The target is a cohesin domain-containing protein from Chloroflexota, and the sequence used here may be only one domain of it. The binding site spans strands and neighbouring loops, with hydrophobic side chains lying among acidic residues and exposed backbone.

Target sequence: MSQTDSQGSITVEITPVDLAAASATIAFEVSLNTHSVDLSMDLAAAATLTTDTGRSVAALTWDAPKGGHHVSGKLIFPALVDGTPLLEGASQLTLMLTGIDAPERRFAWDLPF

Starting design, a 73-residue minibinder: QSLMELIKETFEAVFEYLVEKGRERGKSEDEVRAEYAEHFEAYYELIMEAIKNGDDRKAIRILIAFPQSLLGQ

The two are predicted to dock like this:
């Protein structure tokens, strides 16, 4: 279920953690690995979660250690948008990172998991 | 106005709105409270964690997202 993107100097691996419909939030484990870049960025500022049903949310938090060449943490998003579950009726989920040593990185999953 | 007062006022305003919408659908205030309790707790915990860590900008970001997650119907 994990997805991997290697662009620029950073390899990003993203794995959904718990997508239970009753949760207020949706979490992903994210691992960043590099040989040359200090990994102190706030991924929450760069991350958007979008569905094929047209719903979209920005991340709430990036809960990770600061710095180093190998960082793992949790990226947390709202599970609801305008009172509707983000994932309701959706067949595909896309997580996009912008400006993380590449203009854009896309990670996609078919739903349900 | 302190950050804590803003948080309280925002949570109260969102709850009052949801109660009004729930009444339109025949729900009691207690039913609305039960329906949204986990959602309110989850956001409150994220906001308080940010404040505990001294990150008021993160707390405000989450506070802005809170009504956006619920308001629309």
């Amino acid at each position: 279920m994990s997805q991997t993107d290697s662009q620029g100097s950073i390899t990003v691996e993203i794995t959904p953690v718990d997508l239970a419909a009753a949760s207020a939030t949706i979490a992903f484990e994210v691992s960043l690995n590099t040989h040359s870049v200090d990994l102190s960025m706030d991924l929450a500022a760069a991350a958007t979660l979008t569905t094929d049903t047209g719903r979209s949310v920005a991340a709430l938090t990036w809960d990770a250690p600061k710095g180093g060449h190998h960082v793992s943490g949790k990226l947390i998003f709202p599970a609801l948008v305008d009172g509707t579950p983000l994932l309701e009726g959706a067949s595909q989920l896309t997580l996009m990172l912008t400006g993380i040593d590449a203009p854009e990185r896309r990670f996609a999953w078919d739903l349900p998991f | 106005q302190s950050l804590m007062e803003l948080i309280k006022e925002t949570f109260e305003a969102v709850f009052e709105y949801l109660v009004e919408k729930g009444r339109e659908r025949g729900k009691s205030e207690d039913e609305v409270r039960a329906e949204y309790a986990e959602h309110f707790e989850a956001y409150y915990e994220l906001i308080m964690e940010a404040i505990k860590n001294g990150d008021d900008r993160k707390a405000i970001r989450i506070l802005i997202a809170f009504p956006q997650s619920l308001l629309g119907q």

All structures and binding effects described here are calculated, not measured.

The binder meets the target with its second and third helices. From helix 2, His39 rests against the target's Ala24 and Leu80, and Tyr43 against its Leu60. From helix 3, Arg61 forms a salt bridge with the target's Asp42, Ile62 contacts its Thr61, and the backbone of Gln68 and Ser69 hydrogen-bonds to the target loop carrying Asp82 and Gly83. Each mutant is made from the current lead, initially this design, and compared with it.

Lysine in place of Leu70, near the end of helix 3, is predicted to weaken binding greatly. The leucine only grazes the target's Leu80, Asp82 and Gly83, yet the mutant cannot be placed reliably on the target. Such light contacts do not explain so large a loss.

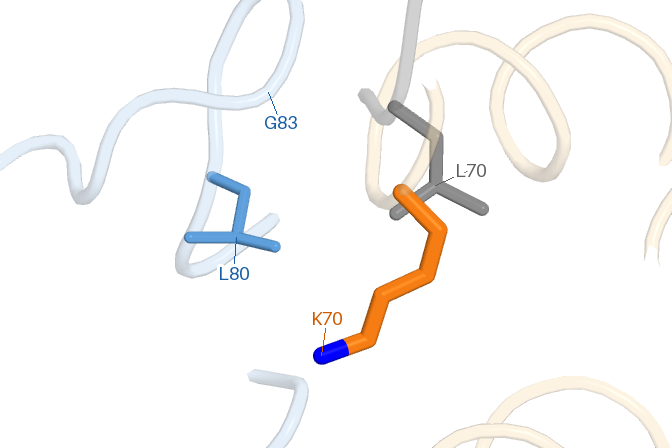
Lysine in place of Leu70 near the target's Leu80 and Gly83, with the old side chain gray, the new one orange and target residues blue. Throughout, dashed lines are the polar contacts of just the one model drawn; the text goes by what most predictions agree on, which may be fewer bonds.

The next mutant has phenylalanine in place of His39, Tyr43 and Arg61, and tyrosine in place of Ile62. Predicted affinity decreases sharply, and no dependable complex emerges. All four original residues touch the target, and phenylalanine cannot reproduce the salt bridge to its Asp42, but no one substitution can be singled out.

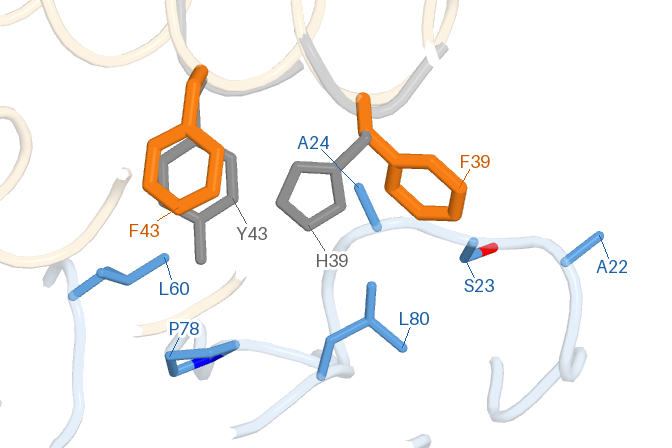
Phenylalanine in place of His39 and Tyr43, overlaid on the earlier pose beside the target's Ala24, Leu60 and Leu80.

Tyrosine in place of Glu38, proline in place of Ala42, phenylalanine in place of Tyr43 and serine in place of Leu70 are together predicted to be very damaging. The binding mode becomes uncertain. Of these residues, only Tyr43 has a firm contact, with the target's Leu60. Proline lacks the amide hydrogen that a helix needs and may distort helix 2, though its effect is not isolated.

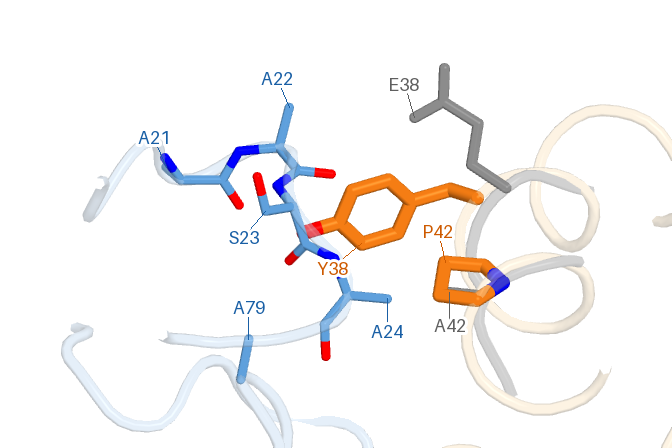
Tyrosine in place of Glu38 and proline in place of Ala42, overlaid on the earlier pose near the target's Ala22, Ser23 and Ala24.

With valine alone in place of Tyr43, in helix 2, predicted affinity decreases steeply. The tyrosine lies against the target's Leu60, whereas the mutant finds no convincing position. A short, branched side chain probably cannot cover the hydrophobic surface that the ring reaches.

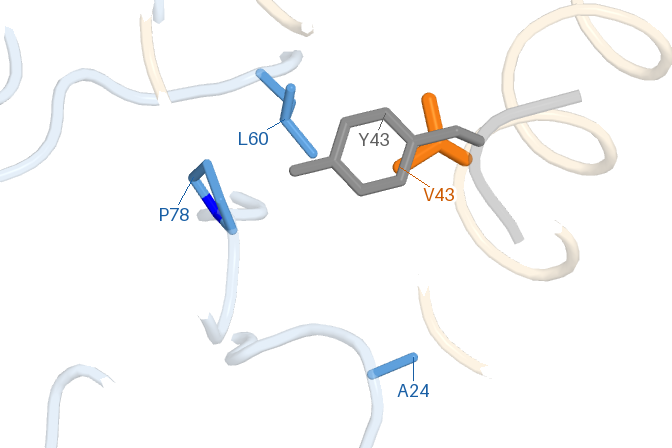
Valine in place of Tyr43, with the target's Ala24, Leu60 and Pro78.

Lysine in place of Glu49, further along helix 2, is predicted to strengthen binding. The glutamate has no stable partner, but the lysine forms a salt bridge with the target's Asp63. The likely benefit is that attraction replaces a negative charge near an acidic residue. Elsewhere, the binder's Ser69 gains a hydrogen bond to the backbone of target Leu80, while Gln68 loses its backbone bond to target Asp82. This mutant becomes the current lead.

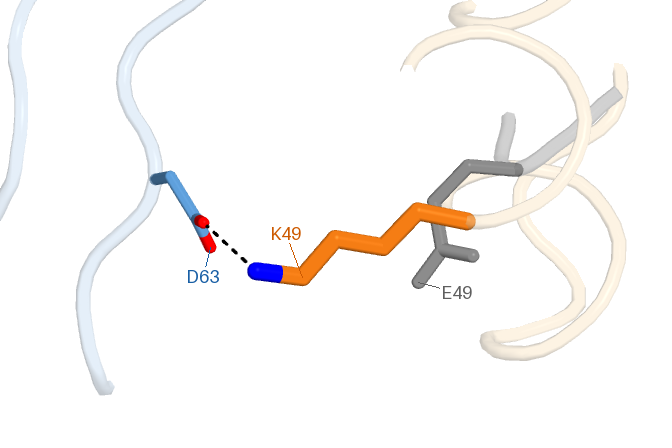
Lysine in place of Glu49, with the target's Asp63.

Combining aspartate in place of Glu38, tyrosine in place of Arg61, isoleucine in place of Ala65 and lysine in place of Leu70 is predicted to weaken binding. Several contacts are new: Tyr61 hydrogen-bonds to the backbone of target Ala59, Tyr61 and Ile65 meet target Leu60, and the binder's Lys58 pairs with target Asp42. However, the shorter Asp38 loses the glutamate's hydrogen bond to target Ser23, Lys70 trades a backbone bond to target Gly83 for contact with Leu80, and the binder's His39 and Ser69 lose interactions with that leucine. New contacts need not repay those they displace.

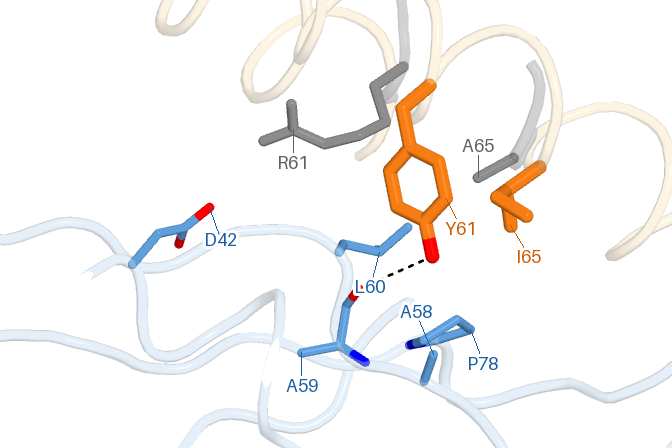
Tyrosine in place of Arg61 and isoleucine in place of Ala65, near the target's Asp42, Ala59 and Leu60.

Predicted affinity decreases with lysine in place of Ser69, late in helix 3. The backbone bonds to the target's Asp82 and Gly83 survive, and the longer side chain reaches its Val57 and Pro78. The hydrogen bond to target Leu80 goes, as does the backbone bond from binder Leu70 to Gly83. A long, charged residue seems poorly suited to these nonpolar surroundings.

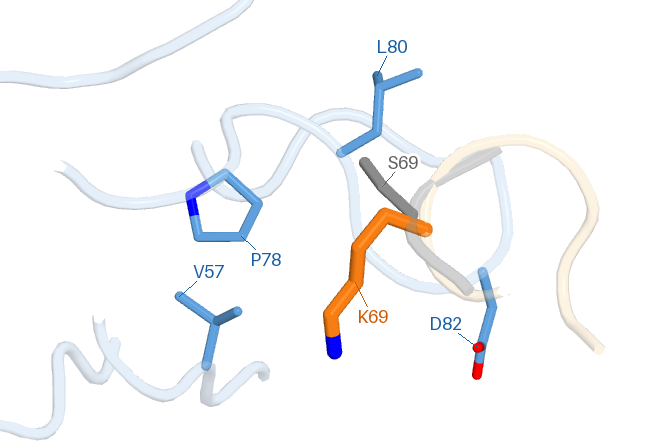
Lysine in place of Ser69, among the target's Val57, Pro78, Leu80 and Asp82.

Tryptophan in place of Leu46, in helix 2, is predicted to be highly damaging. The leucine fits against the target's Ile76, and the mutant has no well-defined placement. The indole ring is plausibly too large for the space between helix and strand.

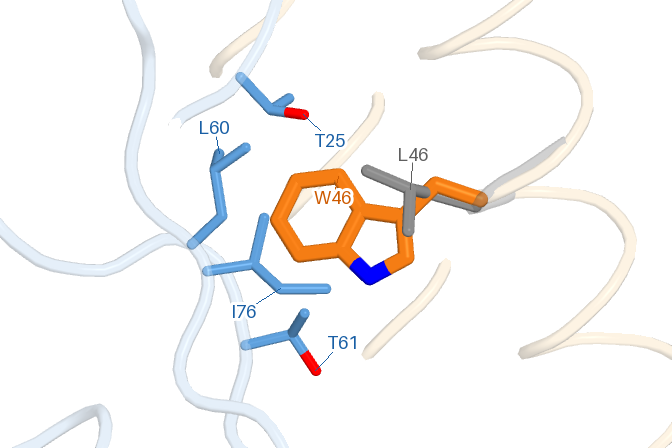
Tryptophan in place of Leu46, overlaid on the earlier pose beside the target's Thr25, Leu60, Thr61 and Ile76.

Another mutant carries tyrosine in place of Glu38, proline in place of His39, arginine in place of Lys58 and alanine in place of Leu70. It is predicted to weaken binding severely. Tyr38 spreads over the target's Ala22, Ser23 and Ala24, and Arg58 adds a salt bridge to target Asp42 while keeping the hydrogen bond to Thr61. Against that, position 38 loses its bond to target Ser23, position 39 its contact with Leu80, and position 70 its backbone bond to Gly83. Proline may also disturb helix 2.

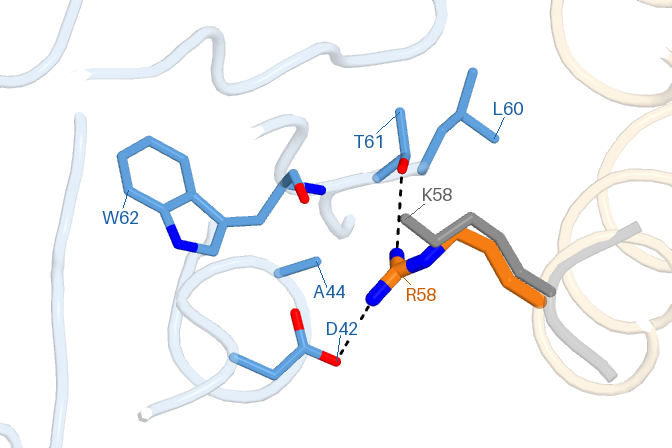
Arginine in place of Lys58, near the target's Asp42, Leu60 and Thr61.

Arginine in place of Tyr43 brings a large decrease in predicted affinity. It still lies against the target's Leu60, but hydrogen bonds from binder Lys58 to target Thr61 and from binder Leu70 to target Gly83 disappear. Taken with the valine result, this suggests that reach is not enough and that the broad, uncharged tyrosine ring matters.

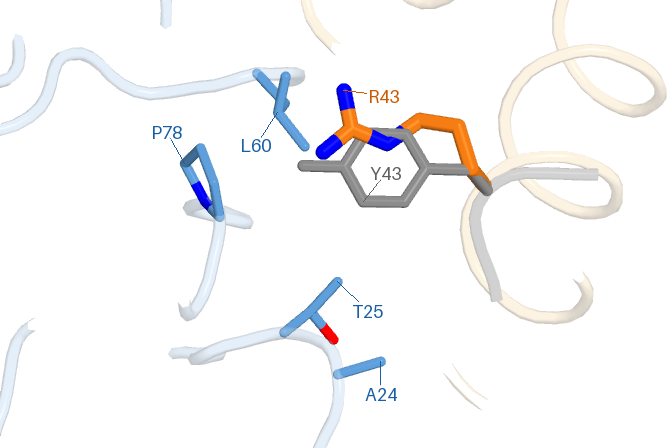
Arginine in place of Tyr43, with the target's Ala24, Thr25, Leu60 and Pro78.

Binding is predicted to weaken drastically with tryptophan in place of Ser69. The serine sits close enough to hydrogen-bond with the backbone of the target's Leu80, Asp82 and Gly83, whereas the mutant yields no trustworthy arrangement. As with lysine, extra bulk probably interferes with that close approach.

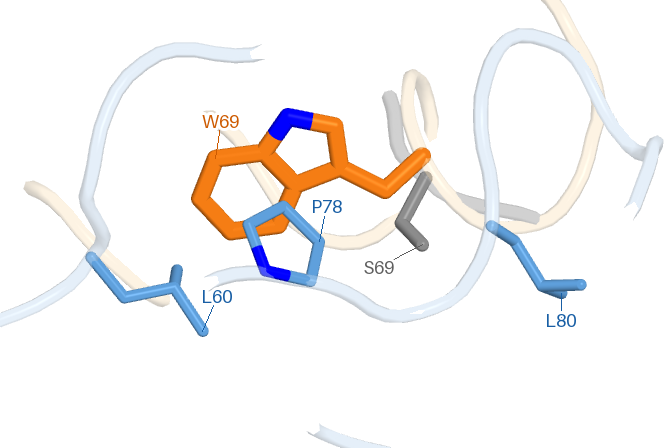
Tryptophan in place of Ser69, near the target's Leu60, Pro78 and Leu80.

Asparagine in place of Glu38, in helix 2, is predicted to be damaging. The glutamate hydrogen-bonds to the target's Ser23, while the shorter amide merely brushes its Ala24. The binder's Ser69 and Leu70 also lose bonds to target Leu80 and Gly83, although Gln68 regains its bond to Asp82. Lost reach may contribute to the result.

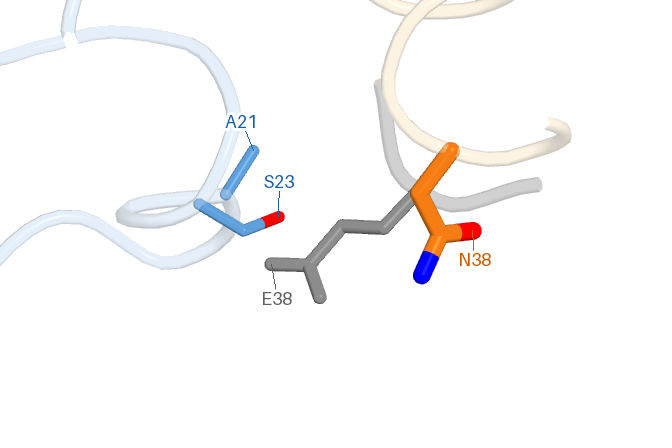
Asparagine in place of Glu38, with the target's Ala21 and Ser23.

With proline in place of Gly72, in the tail after helix 3, predicted affinity increases. Both residues only skim the target's Asp82, so direct contact offers little explanation. Proline restricts the backbone and may steady the tail. The binder's Ile62 and Ser69 gain contact with target Leu60 and Leu80 respectively, and Gln68 bonds to Asp82 again. The hydrogen bonds from Glu38, Ser69 and Leu70 to target Ser23, Leu80 and Gly83 are lost, so these appear dispensable. Pro72 joins Lys49 in the current lead.

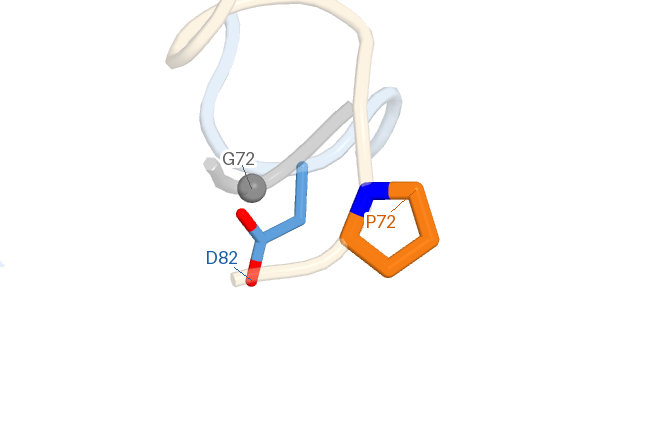
Proline in place of Gly72 beside the target's Asp82, with the earlier binder overlaid on the new pose.

Methionine in place of His39, tryptophan in place of Tyr43, phenylalanine in place of Leu46 and isoleucine in place of Arg61 are jointly predicted to weaken binding greatly. No reliable complex is found. The substitutions remove the salt bridge to the target's Asp42 and reshape the surface facing its Ala24, Leu60 and Leu80. Crowding and lost charge pairing are both possible causes.

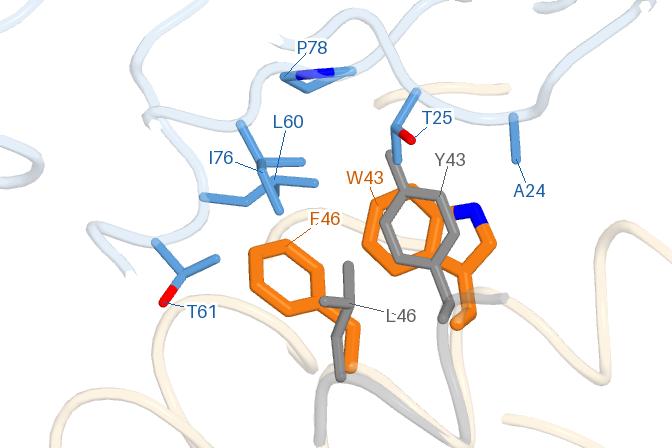
Phenylalanine in place of Leu46 and tryptophan in place of Tyr43, overlaid on the earlier pose near the target's Ala24, Leu60 and Ile76.

Alanine in place of Ser69 is predicted to be advantageous. It preserves the contact with the target's Leu80 and the backbone bonds to Asp82 and Gly83. The binder's Ile62 and Leu70 gain contact with target Thr61 and Leu80 respectively, though Lys58 loses its bond to Thr61. In this lead the serine hydroxyl has no target partner, so a small, nonpolar, helix-favoring residue is plausibly the better fit. Ala69 is carried forward.

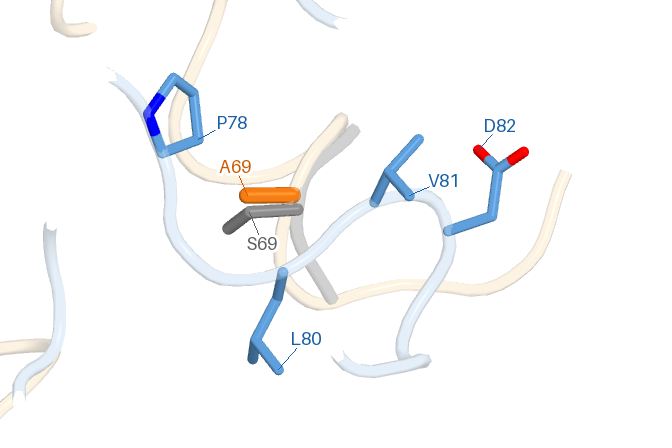
Alanine in place of Ser69, with the target's Pro78, Leu80, Val81 and Asp82.

The next combination puts alanine in place of Tyr44, glutamate in place of Asn53, and valine in place of both Ile62 and Leu71. Predicted affinity increases. Positions 44 and 53, in helix 2, have no lasting target contact before or after, and tail position 71 stays at the fringe of the target's Asp82 and Gly83. Val62 leans on target Leu60, where isoleucine met Thr61. The binder's Lys58 now contacts Thr61, Arg61 hydrogen-bonds to the Leu60 backbone, and Pro72 settles against Asp82. Helix 3 may sit more snugly, but the credit cannot be divided. All four substitutions enter the current lead.

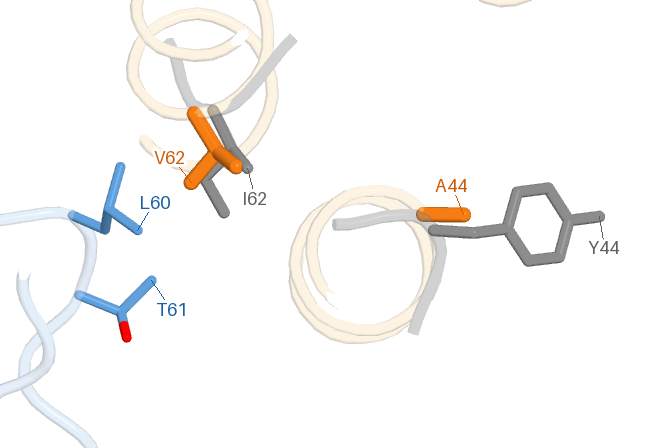
Valine in place of Ile62 and alanine in place of Tyr44, with the target's Leu60 and Thr61.

Four substitutions in helix 3, threonine in place of Lys58, arginine in place of both Ile60 and Gln68, and tyrosine in place of Leu70, are predicted to strengthen binding. Thr58, Arg68 and Tyr70 keep their predecessors' contacts with the target's Thr61, Asp82 and Leu80 respectively, and Arg60 stays clear of the interface. The binder's Arg61 swaps its hydrogen bond to target Leu60 for packing, His39 leaves target Leu80, and Glu53 comes close to the like-charged target Asp63. These shifts do not clearly explain the gain, although added positive charge may suit an acidic target. This mutant is now the current lead.

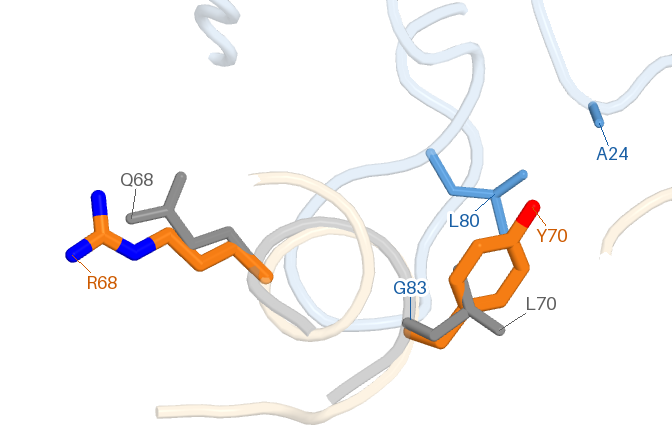
Tyrosine in place of Leu70 and arginine in place of Gln68, near the target's Ala24, Leu80 and Gly83.

Leucine in place of both Arg68 and Ala69, with isoleucine in place of Pro72 and tyrosine in place of Gln73, is predicted to be very damaging. Leu69 reaches the target's Pro78 and keeps its contacts with Leu80 and Gly83, but positions 68, 69 and 73 all lose their hydrogen bonds to target Asp82, and position 72 draws away from it. The binder's His39 and Tyr43 gain bonds to the backbone of target Ser23 and Ala24, evidently without compensating. The loosened hold on Asp82 is the likeliest cause.

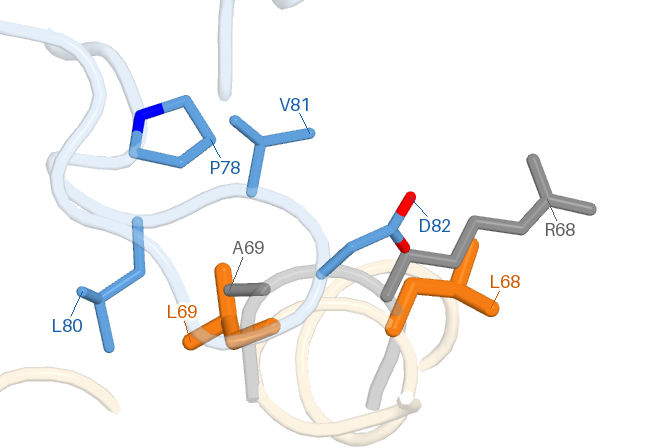
Leucine in place of Ala69 and Arg68, beside the target's Pro78, Leu80, Val81 and Asp82.

Predicted affinity decreases sharply with glutamine in place of Glu38, serine in place of Lys49, leucine in place of Val62 and phenylalanine in place of Arg68. The mutant's placement is uncertain. Serine cannot maintain the salt bridge to the target's Asp63, and the residues meeting its Leu60 and Asp82 change too, so the loss may have several sources.

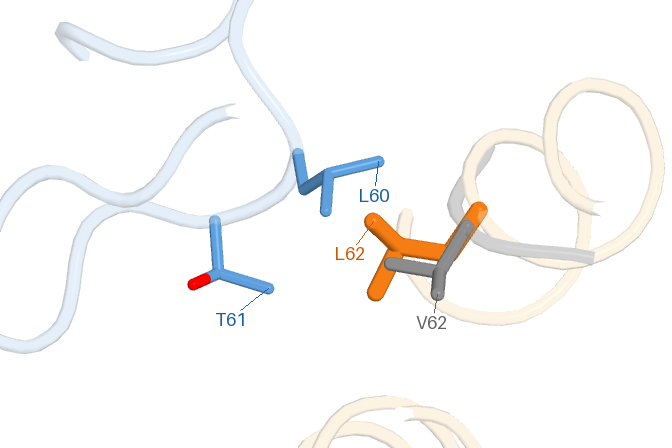
Leucine in place of Val62, overlaid on the earlier pose beside the target's Leu60 and Thr61.

The best design overall is therefore the current lead, carrying Ala44, Lys49, Glu53, Thr58, Arg60, Val62, Arg68, Ala69, Tyr70, Val71 and Pro72. Its interface is modelled with confidence, and it is predicted to bind far better than the starting design.

Final sequence: QSLMELIKETFEAVFEYLVEKGRERGKSEDEVRAEYAEHFEAYAELIMKAIKEGDDRTARRVLIAFPRAYVPQ

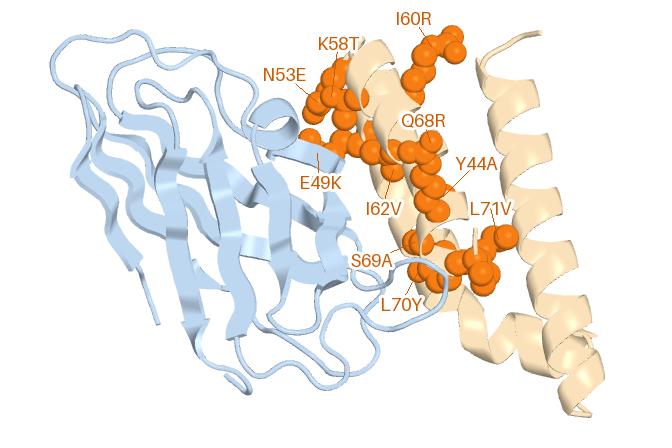
The whole final complex, with the target pale blue, the binder pale orange and side chains that differ from the start as orange spheres.

For this target, the predictions favor a closely fitted hydrophobic centre with positive charges alongside. The binder's Tyr43 and Val62 cover the target's Leu60, Leu46 meets its Thr61 and Ile76, and His39 and Thr58 rest on its Ala24 and Thr61. Position 43 appears to need its tyrosine ring, and position 46 a hydrophobic side chain of moderate size. Lys49 and Arg61 pair with the target's Asp63 and Asp42, with the clearer evidence for Lys49, which is tested alone.

The predictions also favor keeping the end of helix 3 and the tail close to the target's Leu80, Asp82 and Gly83. That means a small alanine at position 69, a large nonpolar or aromatic residue at 70, proline at 72, and intact backbone hydrogen bonds around Asp82. They argue against bulk at 46 or 69, a short or charged side chain at 43, lysine at 70 and shortening Glu38. Mutants that put proline in helix 2 or load the interface with several larger hydrophobic residues at once also fare poorly in the models, although the individual causes remain unresolved.